The site on the universal stress protein UspA-like protein from Thiotrichales posed a problem of mixed chemistry: a binder had to cover phenylalanines, leucines and valines on the target's helices while accommodating the acids, bases and histidines around them. All structures and effects on binding described here were computed, and none was measured.

Target sequence: MLPNVRKILYATDMGENADIVFRYAISLTHRYNAHLTLVHVTEQLGTFGEALFEAHFPEEKAKQMHTEAVEKVQKKMQSELEAFCINELKNSEVTQHLVESITVIEGHSPAQAIVDYAKTQEIDMIVMGTREHTALGELFIGSVARRVTQLSAIPVLIVPIQSNTSNEES

Starting minibinder, 73 residues: MKDPSDKDQQESLRQAILAYVKQFGKELIRKGRMSVSTLQEWVDEIDNADDPEELFVAFVEAMYEFQRRARRR

Co-folded model of the target and the binder:
């Protein structure tokens, strides 16, 4: 019996090459007649952010301010990711319903958070990009992607992306 | 402690945030992962924050962006 791939997770870094990796993820989702879930993981700032503000404010106020700021920024990131998906899919009626959910989560270890989220959502396959190629053209697999492949009990597809160091301005 | 110390605490907080953001940003610039103009935009946003909540939001936004740029290589 062949494996059934019905739920695919794209774990995005929301970087400039996210469109390339997203297109691979959506193409696979379409081919499998599956559904795509997008996740972005922000690394928890907890102890450092709280300590910085606790040096200047009472502990309860500092914790409240930290929680509210993180929530506001994560909501803004959620909206940006939703807009990204709308823009990538605006000219394709075939693929516009394949994205089932879009989520921004906070985790202490991004790799562990991706794997745990995949388990919670009953994901069948994880798609991630590489960090970039080196100046010599060699593929560099970033620490998060490598850690996910070590932790994951399900297939992980790594999409190589081209280095683009020259135009990261502004 | 509330009125005059709140403004003093806000400015002390702003300067602590700026010092950290500038230090992190300069390291990213040295590694070719951020431009000087991009760092200046973040510095300006922190300088223009009107209250501690805006300062914290700007700090969180900057740190998420800087951590992302640090991970690209």
């Amino acid at each position: 019996m062949l494996p059934n791939v019905r739920k695919i997770l794209y774990a995005t870094d929301m970087g400039e090459n996210a469109d390339i990796v997203f297109r691979y993820a959506i193409s696979l989702t379409h081919r499998y007649n599956a559904h795509l879930t997008l996740v972005h993981v922000t690394e928890q700032l907890g102890t450092f952010g709280e300590a910085l503000f606790e040096a200047h404010f009472p502990e309860e106020k500092a914790k409240q301010m930290h929680t509210e700021a993180v929530e506001k920024v994560q909501k803004k990131m959620q909206s940006e990711l939703e807009a990204f998906c709308i823009n990538e899919l605006k000219n394709s009626e075939v693929t516009q319903h394949l994205v089932e959910s879009i989520t921004v989560i906070e985790g202490h270890s991004p790799a562990q958070a991706i794997v745990d989220y995949a388990k919670t959502q009953e994901i069948d396959m994880i798609v991630m990009g590489t960090r970039e190629h080196t100046a010599l053209g060699e593929l560099f697999i970033g620490s998060v992607a490598r850690r996910v492949t070590q932790l994951s009990a399900i297939p992980v597809l790594i999409v190589p992306i081209q280095s683009n160091t020259s135009n990261e301005e502004s | 402690m509330k009125d005059p110390s709140d403004k003093d605490q806000q400015e002390s907080l702003r300067q602590a945030i700026l010092a950290y953001v500038k230090q992190f940003g300069k390291e990213l610039i040295r590694k070719g992962r951020m431009s000087v103009s991009t760092l200046q935009e973040w510095v300006d946003e922190i300088d223009n924050a009107d209250d501690p909540e805006e300062l914290f939001v700007a700090f969180v936004e900057a740190m998420y962006e800087f951590q992302r740029r640090a991970r690209r290589r």

The binder met the target through its first and third helices. Each step applied a pair of edits to the running best.

In this binder, Tyr20→Ile/Phe56→Gln was predicted to reduce binding. Ile20 kept the tyrosine's contact with target Phe48 and added Leu52, while Gln56 still lay against target Phe53, Met65, His66 and Ala69. The contacts did not explain the decline, though a polar amide may have suited that largely nonpolar patch poorly.

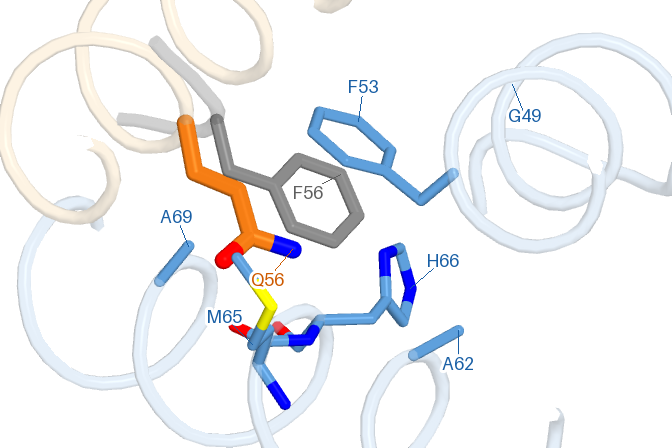
Phe56→Gln beside target Phe53, Met65, His66 and Ala69, with the old side chain gray, the new one orange and target residues blue. Here and below, any dashes link polar atoms that lie close in one sampled model; only those that persist from model to model count as bonds in the text.

Engineered into the running best, Ile17→Tyr/Tyr64→His greatly loosened modelled binding. Binder residue 17 left target Phe53 for Gly49 and Leu52. His64 kept target Thr42 and Met77 and hydrogen-bonded to His40, but gave up the tyrosine's packing against Leu45 and Val73 and its bond to Glu106. The smaller ring probably covered too little nonpolar surface.

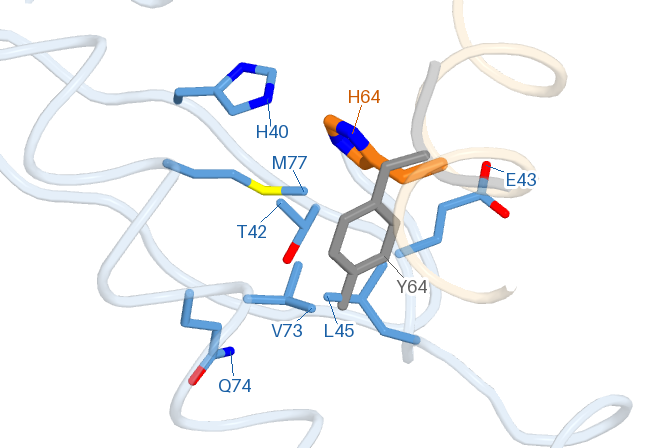
Tyr64→His among target His40, Thr42, Leu45, Val73 and Met77.

Should Glu53→Phe/Arg72→His be made, the prediction ran, recognition of the target would improve. The binder's Glu53 had only grazed target Met65, whereas the phenylalanine rested on Glu68, Ala69 and Lys72. His72 packed against and hydrogen-bonded to target Arg131, replacing an arginine that had hardly reached it. Added burial or the removal of a like charge could have helped, and both edits were carried forward.

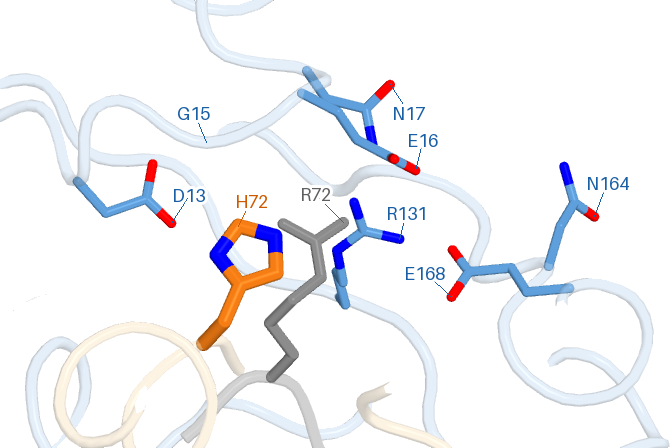
Arg72→His near target Asp13 and Arg131.

Next came Arg33→Glu/Phe59→Ser, for which computed binding worsened. Binder residue 33 stayed peripheral. Phe59 had covered target Gly49 and Phe53, but serine reached only Phe53, probably leaving nonpolar surface unfilled. The binder's His72 also lost its hydrogen bond.

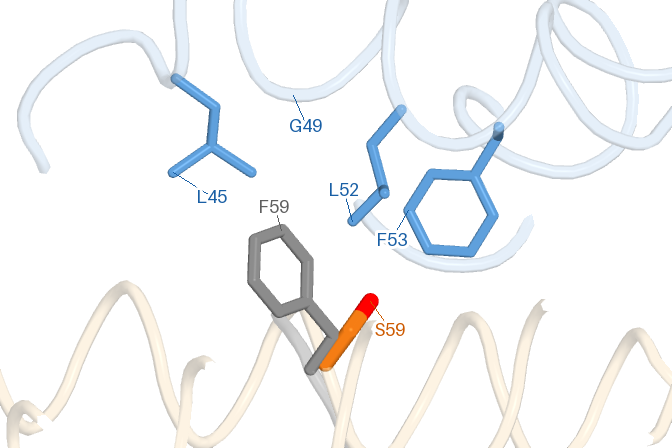
Phe59→Ser facing target Leu45, Gly49, Leu52 and Phe53.

Binding to the target under Phe53→Val/Phe59→Gly was predicted to be severely impaired. The binder's Val53 retained the ring's partners and added target Met65, but Gly59 made no lasting contact. The binder shifted, pulling its Ile17 and Tyr20 off target Phe53 and Phe48. The missing side chain at 59, with glycine's tendency to loosen helices, was the likelier cause.

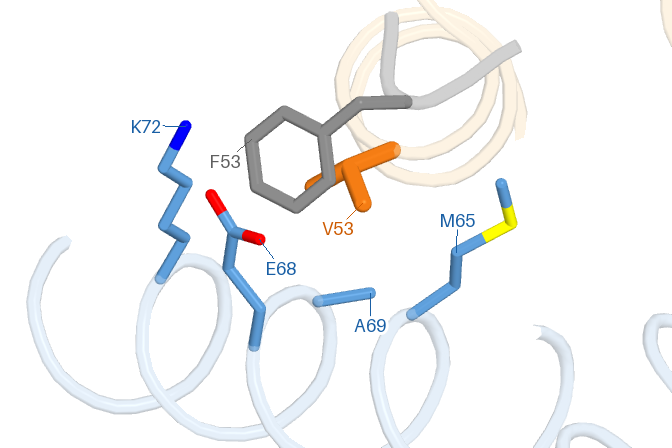
Phe53→Val against target Met65, Glu68, Ala69 and Lys72.

The Arg33→Lys/Phe59→Met change was about neutral for predicted binding and was not retained. Lys33 made no stable contact, and Met59 lay on target Phe53. Set beside serine and glycine, methionine suggested that this position needed nonpolar bulk more than a ring.

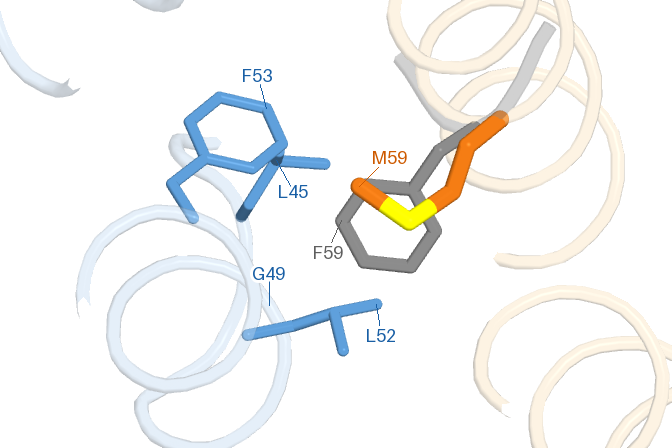
Phe59→Met near target Gly49, Leu52 and Phe53.

In this binder, Arg33→His/Val36→Asn hardly altered modelled binding, and the running best stood. Arg33 had only brushed target His133, and neither new side chain engaged the target, which probably explained the tolerance.

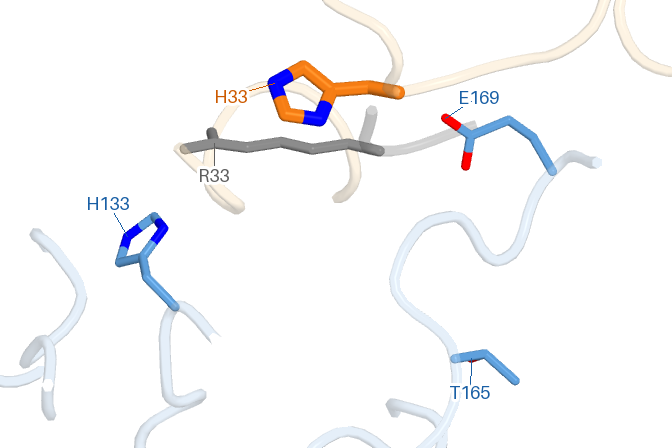
Arg33→His near target His133, Thr165 and Glu169.

Introduced into the running best, Tyr20→Arg/Leu55→Asp was expected to loosen binding sharply. Arg20 still touched target Phe48, while Asp55 lost the leucine's faint contact with target Phe53. The binder moved, its Ile17 and Pro52 leaving target Phe53 and Phe57 and its Glu61 nearing the like-charged Glu80. Charges in place of these hydrophobic residues may have disturbed the binder's own helix packing.

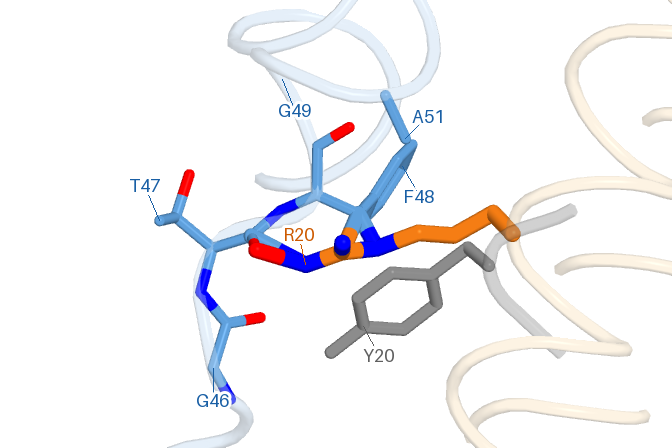
Tyr20→Arg beside target Phe48 and Gly49, with the old binder laid onto the new pose.

Were Phe53→Leu/Val60→Trp made, recognition was forecast to deteriorate greatly. Both side chains kept their partners, Trp60 lying on target Leu45, Val70 and Val73. Yet the binder was displaced, and its Ile17 and Phe56 lost target Phe53 and Met65. The indole was plausibly too large for a space that valine had fitted.

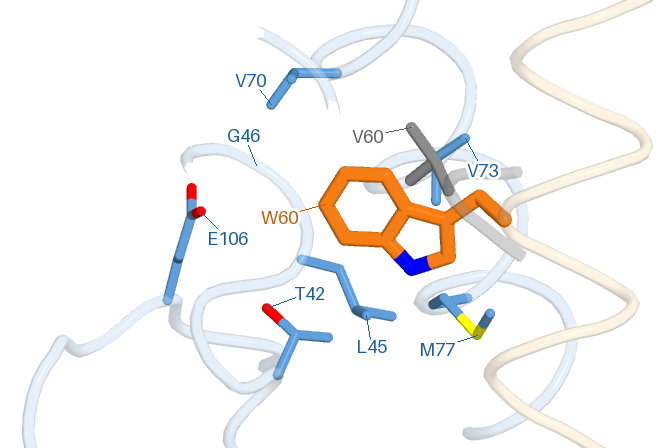
Val60→Trp among target Leu45, Val70 and Val73.

With Leu13→Glu/Glu61→Asp, computed binding became far worse. Asp61 preserved the salt bridge to target Lys76, but Glu13 abandoned the leucine's seat on target Phe53, His56 and Phe57 for Met65, and the binder settled differently. A carboxylate probably could not replace leucine in that aromatic cluster.

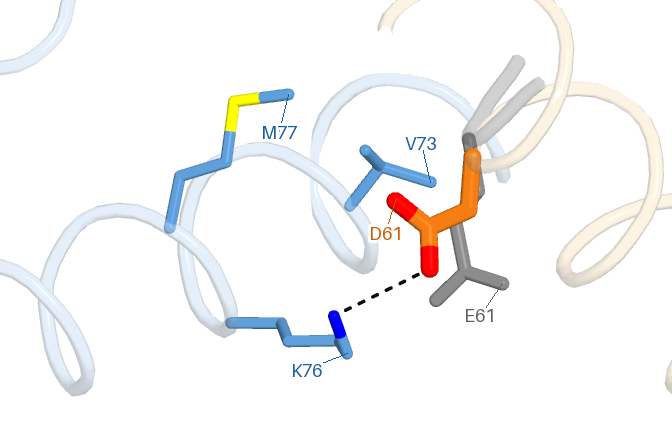
Glu61→Asp beside target Val73, Lys76 and Met77.

Modelled binding under Tyr20→Val/Tyr64→Thr was heavily impaired. Val20 still met target Phe48, but Thr64 kept only Met77, losing Thr42, Leu45 and Val73. As with histidine, a smaller residue at 64 seemed unable to span the patch.

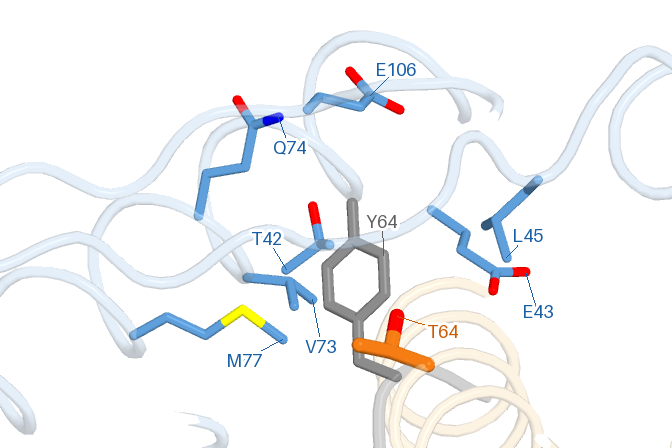
Tyr64→Thr facing target Thr42, Leu45, Val73 and Met77.

The Met1→Leu/Arg73→Phe change was predicted to be roughly neutral and was left behind. Binder residue 1 remained out of contact. Where arginine had scarcely reached the target, Phe73 packed against its Thr12, Asp13 and Val144 and made a backbone hydrogen bond to Thr130. However, the binder's His72 came off target Arg131, perhaps cancelling the gain.

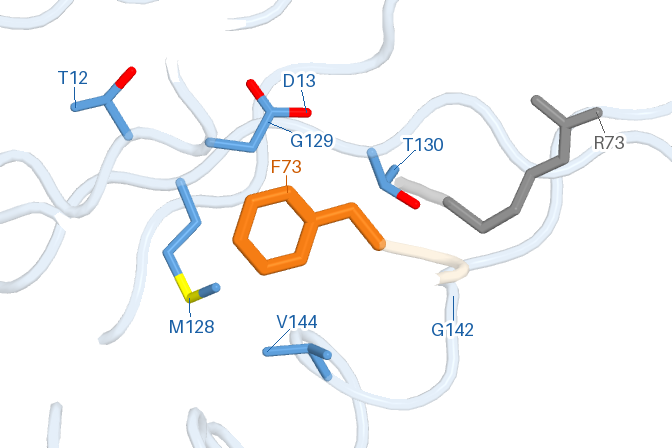
Arg73→Phe among target Thr12, Asp13, Thr130 and Val144.

In this binder, Arg71→Trp/Arg73→Asp boosted predicted binding. Residue 71 surrendered its salt bridge to target Glu43, and the tryptophan settled among target Asp13, His40, Pro110, Ile114 and Val144. Asp73 bonded through its backbone to target Ser143, and the binder's Gln67 gained a hydrogen bond to the backbone of Glu43. Burying a broad ring in a partly nonpolar pocket plausibly outweighed the lost ion pair, although neither edit was tested alone. Both joined the running best.

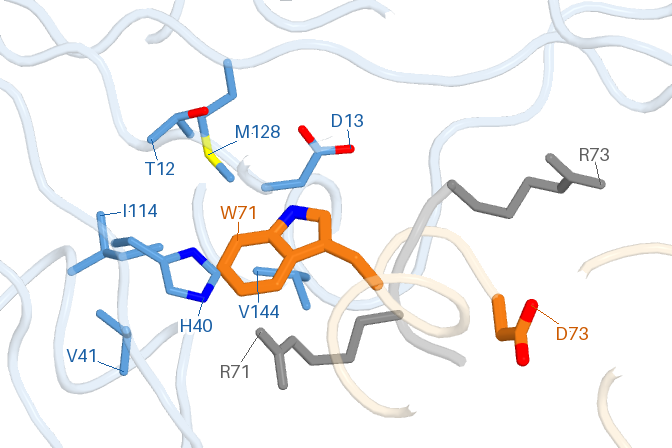
Arg71→Trp/Arg73→Asp near target Asp13, His40, Ile114 and Val144.

Built into the new running best, Thr38→Gly/Phe56→Met roughly preserved computed binding and was not adopted. Gly38 dropped a hydrogen bond to target Glu168, apparently a dispensable one. Met56 kept target Phe53, Met65 and His66, trading Ala62 for Ala69. Glutamine had touched the same residues, so nonpolar character may have been what counted, though its step had also changed the binder's Tyr20.

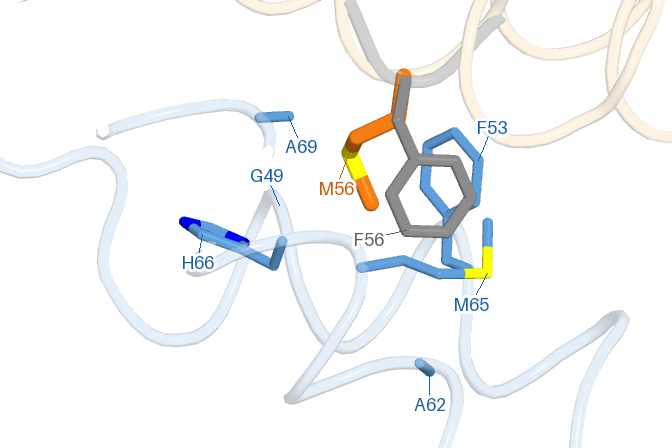
Phe56→Met against target Phe53, Met65, His66 and Ala69.

Should Tyr64→Leu/His72→Val be made, recognition was expected to deteriorate steeply. Leu64 only skimmed target Thr42, Val73 and Met77, where tyrosine had packed, suggesting that hydrophobicity without reach was insufficient. Val72 kept target Arg131 but lost Thr130 and the hydrogen bond that histidine had by then formed with Asp13. The binder's Asp73 also released target Ser143.

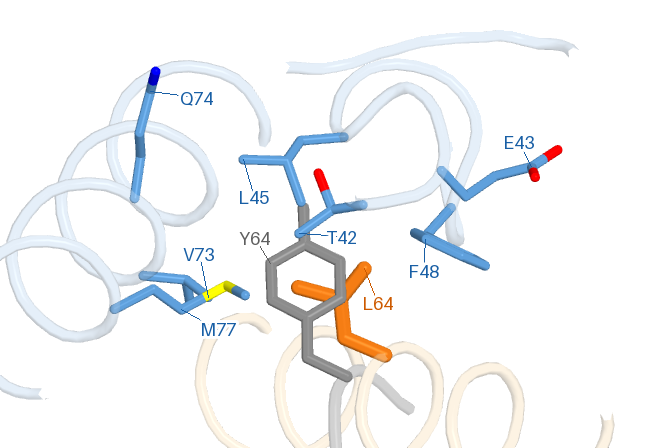
Tyr64→Leu facing target Thr42, Val73 and Met77.

For Leu13→Tyr/Arg68→Met, modelled binding worsened. Met68 matched the arginine's packing on target Met14 and His40, and Tyr13 added target Leu52 to the leucine's partners. However, the binder's Ile17, Phe56 and Phe59 lost target Phe53, Met65 and Leu52, respectively, so the larger ring may have crowded its neighbors.

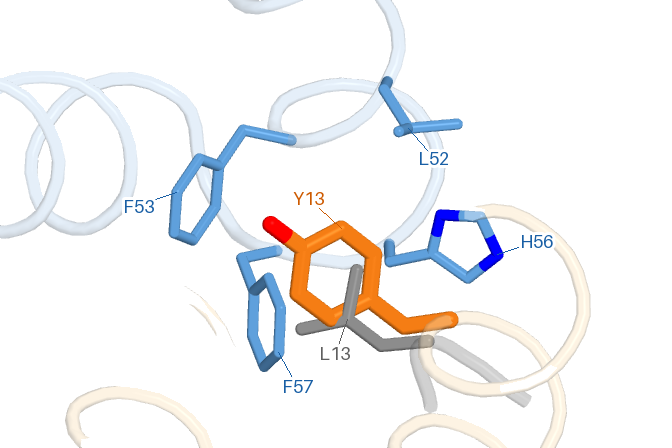
Leu13→Tyr among target Leu52, Phe53, His56 and Phe57.

Binding under Ser12→Val/Gln67→Val was predicted to be greatly impaired. The valines still touched target His56 and Glu43, respectively, but could not make the hydrogen bonds that serine and glutamine had formed there. The binder's Arg68 and Trp71 also slipped off target His40 and Ile114. Those bonds may have helped align the helices, and valine's low helix preference may have added to the cost.

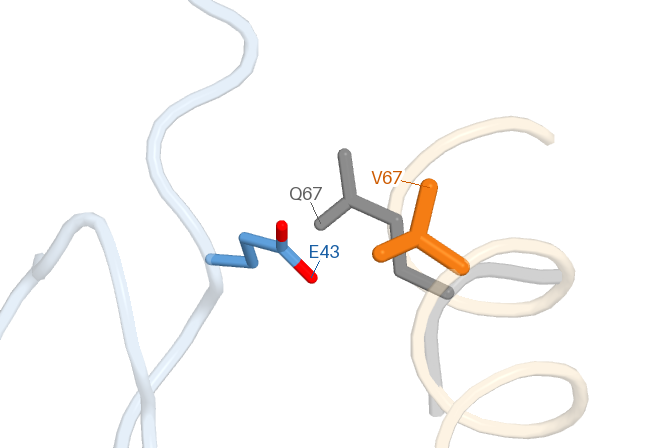
Gln67→Val beside target Glu43, with the old binder laid onto the new pose.

The Ala16→Glu/Phe59→Asp change hurt computed binding. Glu16, replacing a barely engaged alanine, packed on target Leu52 and His56 and hydrogen-bonded to the latter. Asp59, though, lost the ring's packing on target Leu45, Leu52 and Phe53, and the binder's Asp73 detached from Ser143. Again, a small polar residue appeared ill suited to position 59.

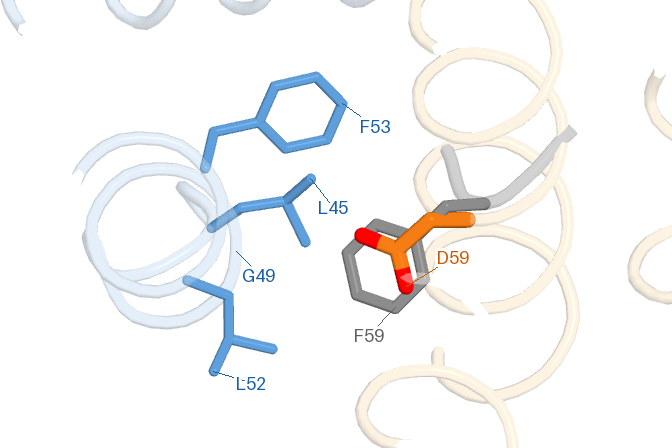
Phe59→Asp facing target Leu45, Gly49, Leu52 and Phe53.

The best design overall carried Glu53→Phe/Arg71→Trp/Arg72→His/Arg73→Asp. It was predicted to bind better than the start, with a confidently modelled interface.

Final sequence: MKDPSDKDQQESLRQAILAYVKQFGKELIRKGRMSVSTLQEWVDEIDNADDPFELFVAFVEAMYEFQRRAWHD

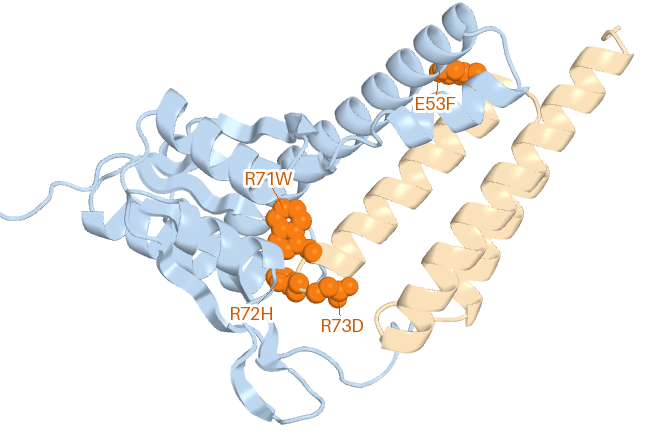
The whole final complex, with the target pale blue, the binder pale orange and the side chains that differ from the start as orange spheres.

Since all edits came in pairs, preferences at single positions remained inferences. The predictions favored a nonpolar core: leucine at binder position 13 against target Phe53, His56 and Phe57, phenylalanine or methionine at 56 and 59, compact valine at 60, and tyrosine at 64 spanning target Thr42, Val73 and Met77. Around it, they favored keeping the binder's Ile17 and Tyr20 and the hydrogen-bonding Ser12 and Gln67. The interface extended usefully with phenylalanine at 53 over target Ala69 and a C-terminal Trp71, His72 and Asp73 reaching the target's Ile114, Arg131 and Ser143. Binder positions 1, 33, 36 and 38 appeared tolerant. The predictions argued against polar or charged residues in the core, a smaller side chain at 59 than methionine, any shortening at 64, and extra bulk at 13 or 60.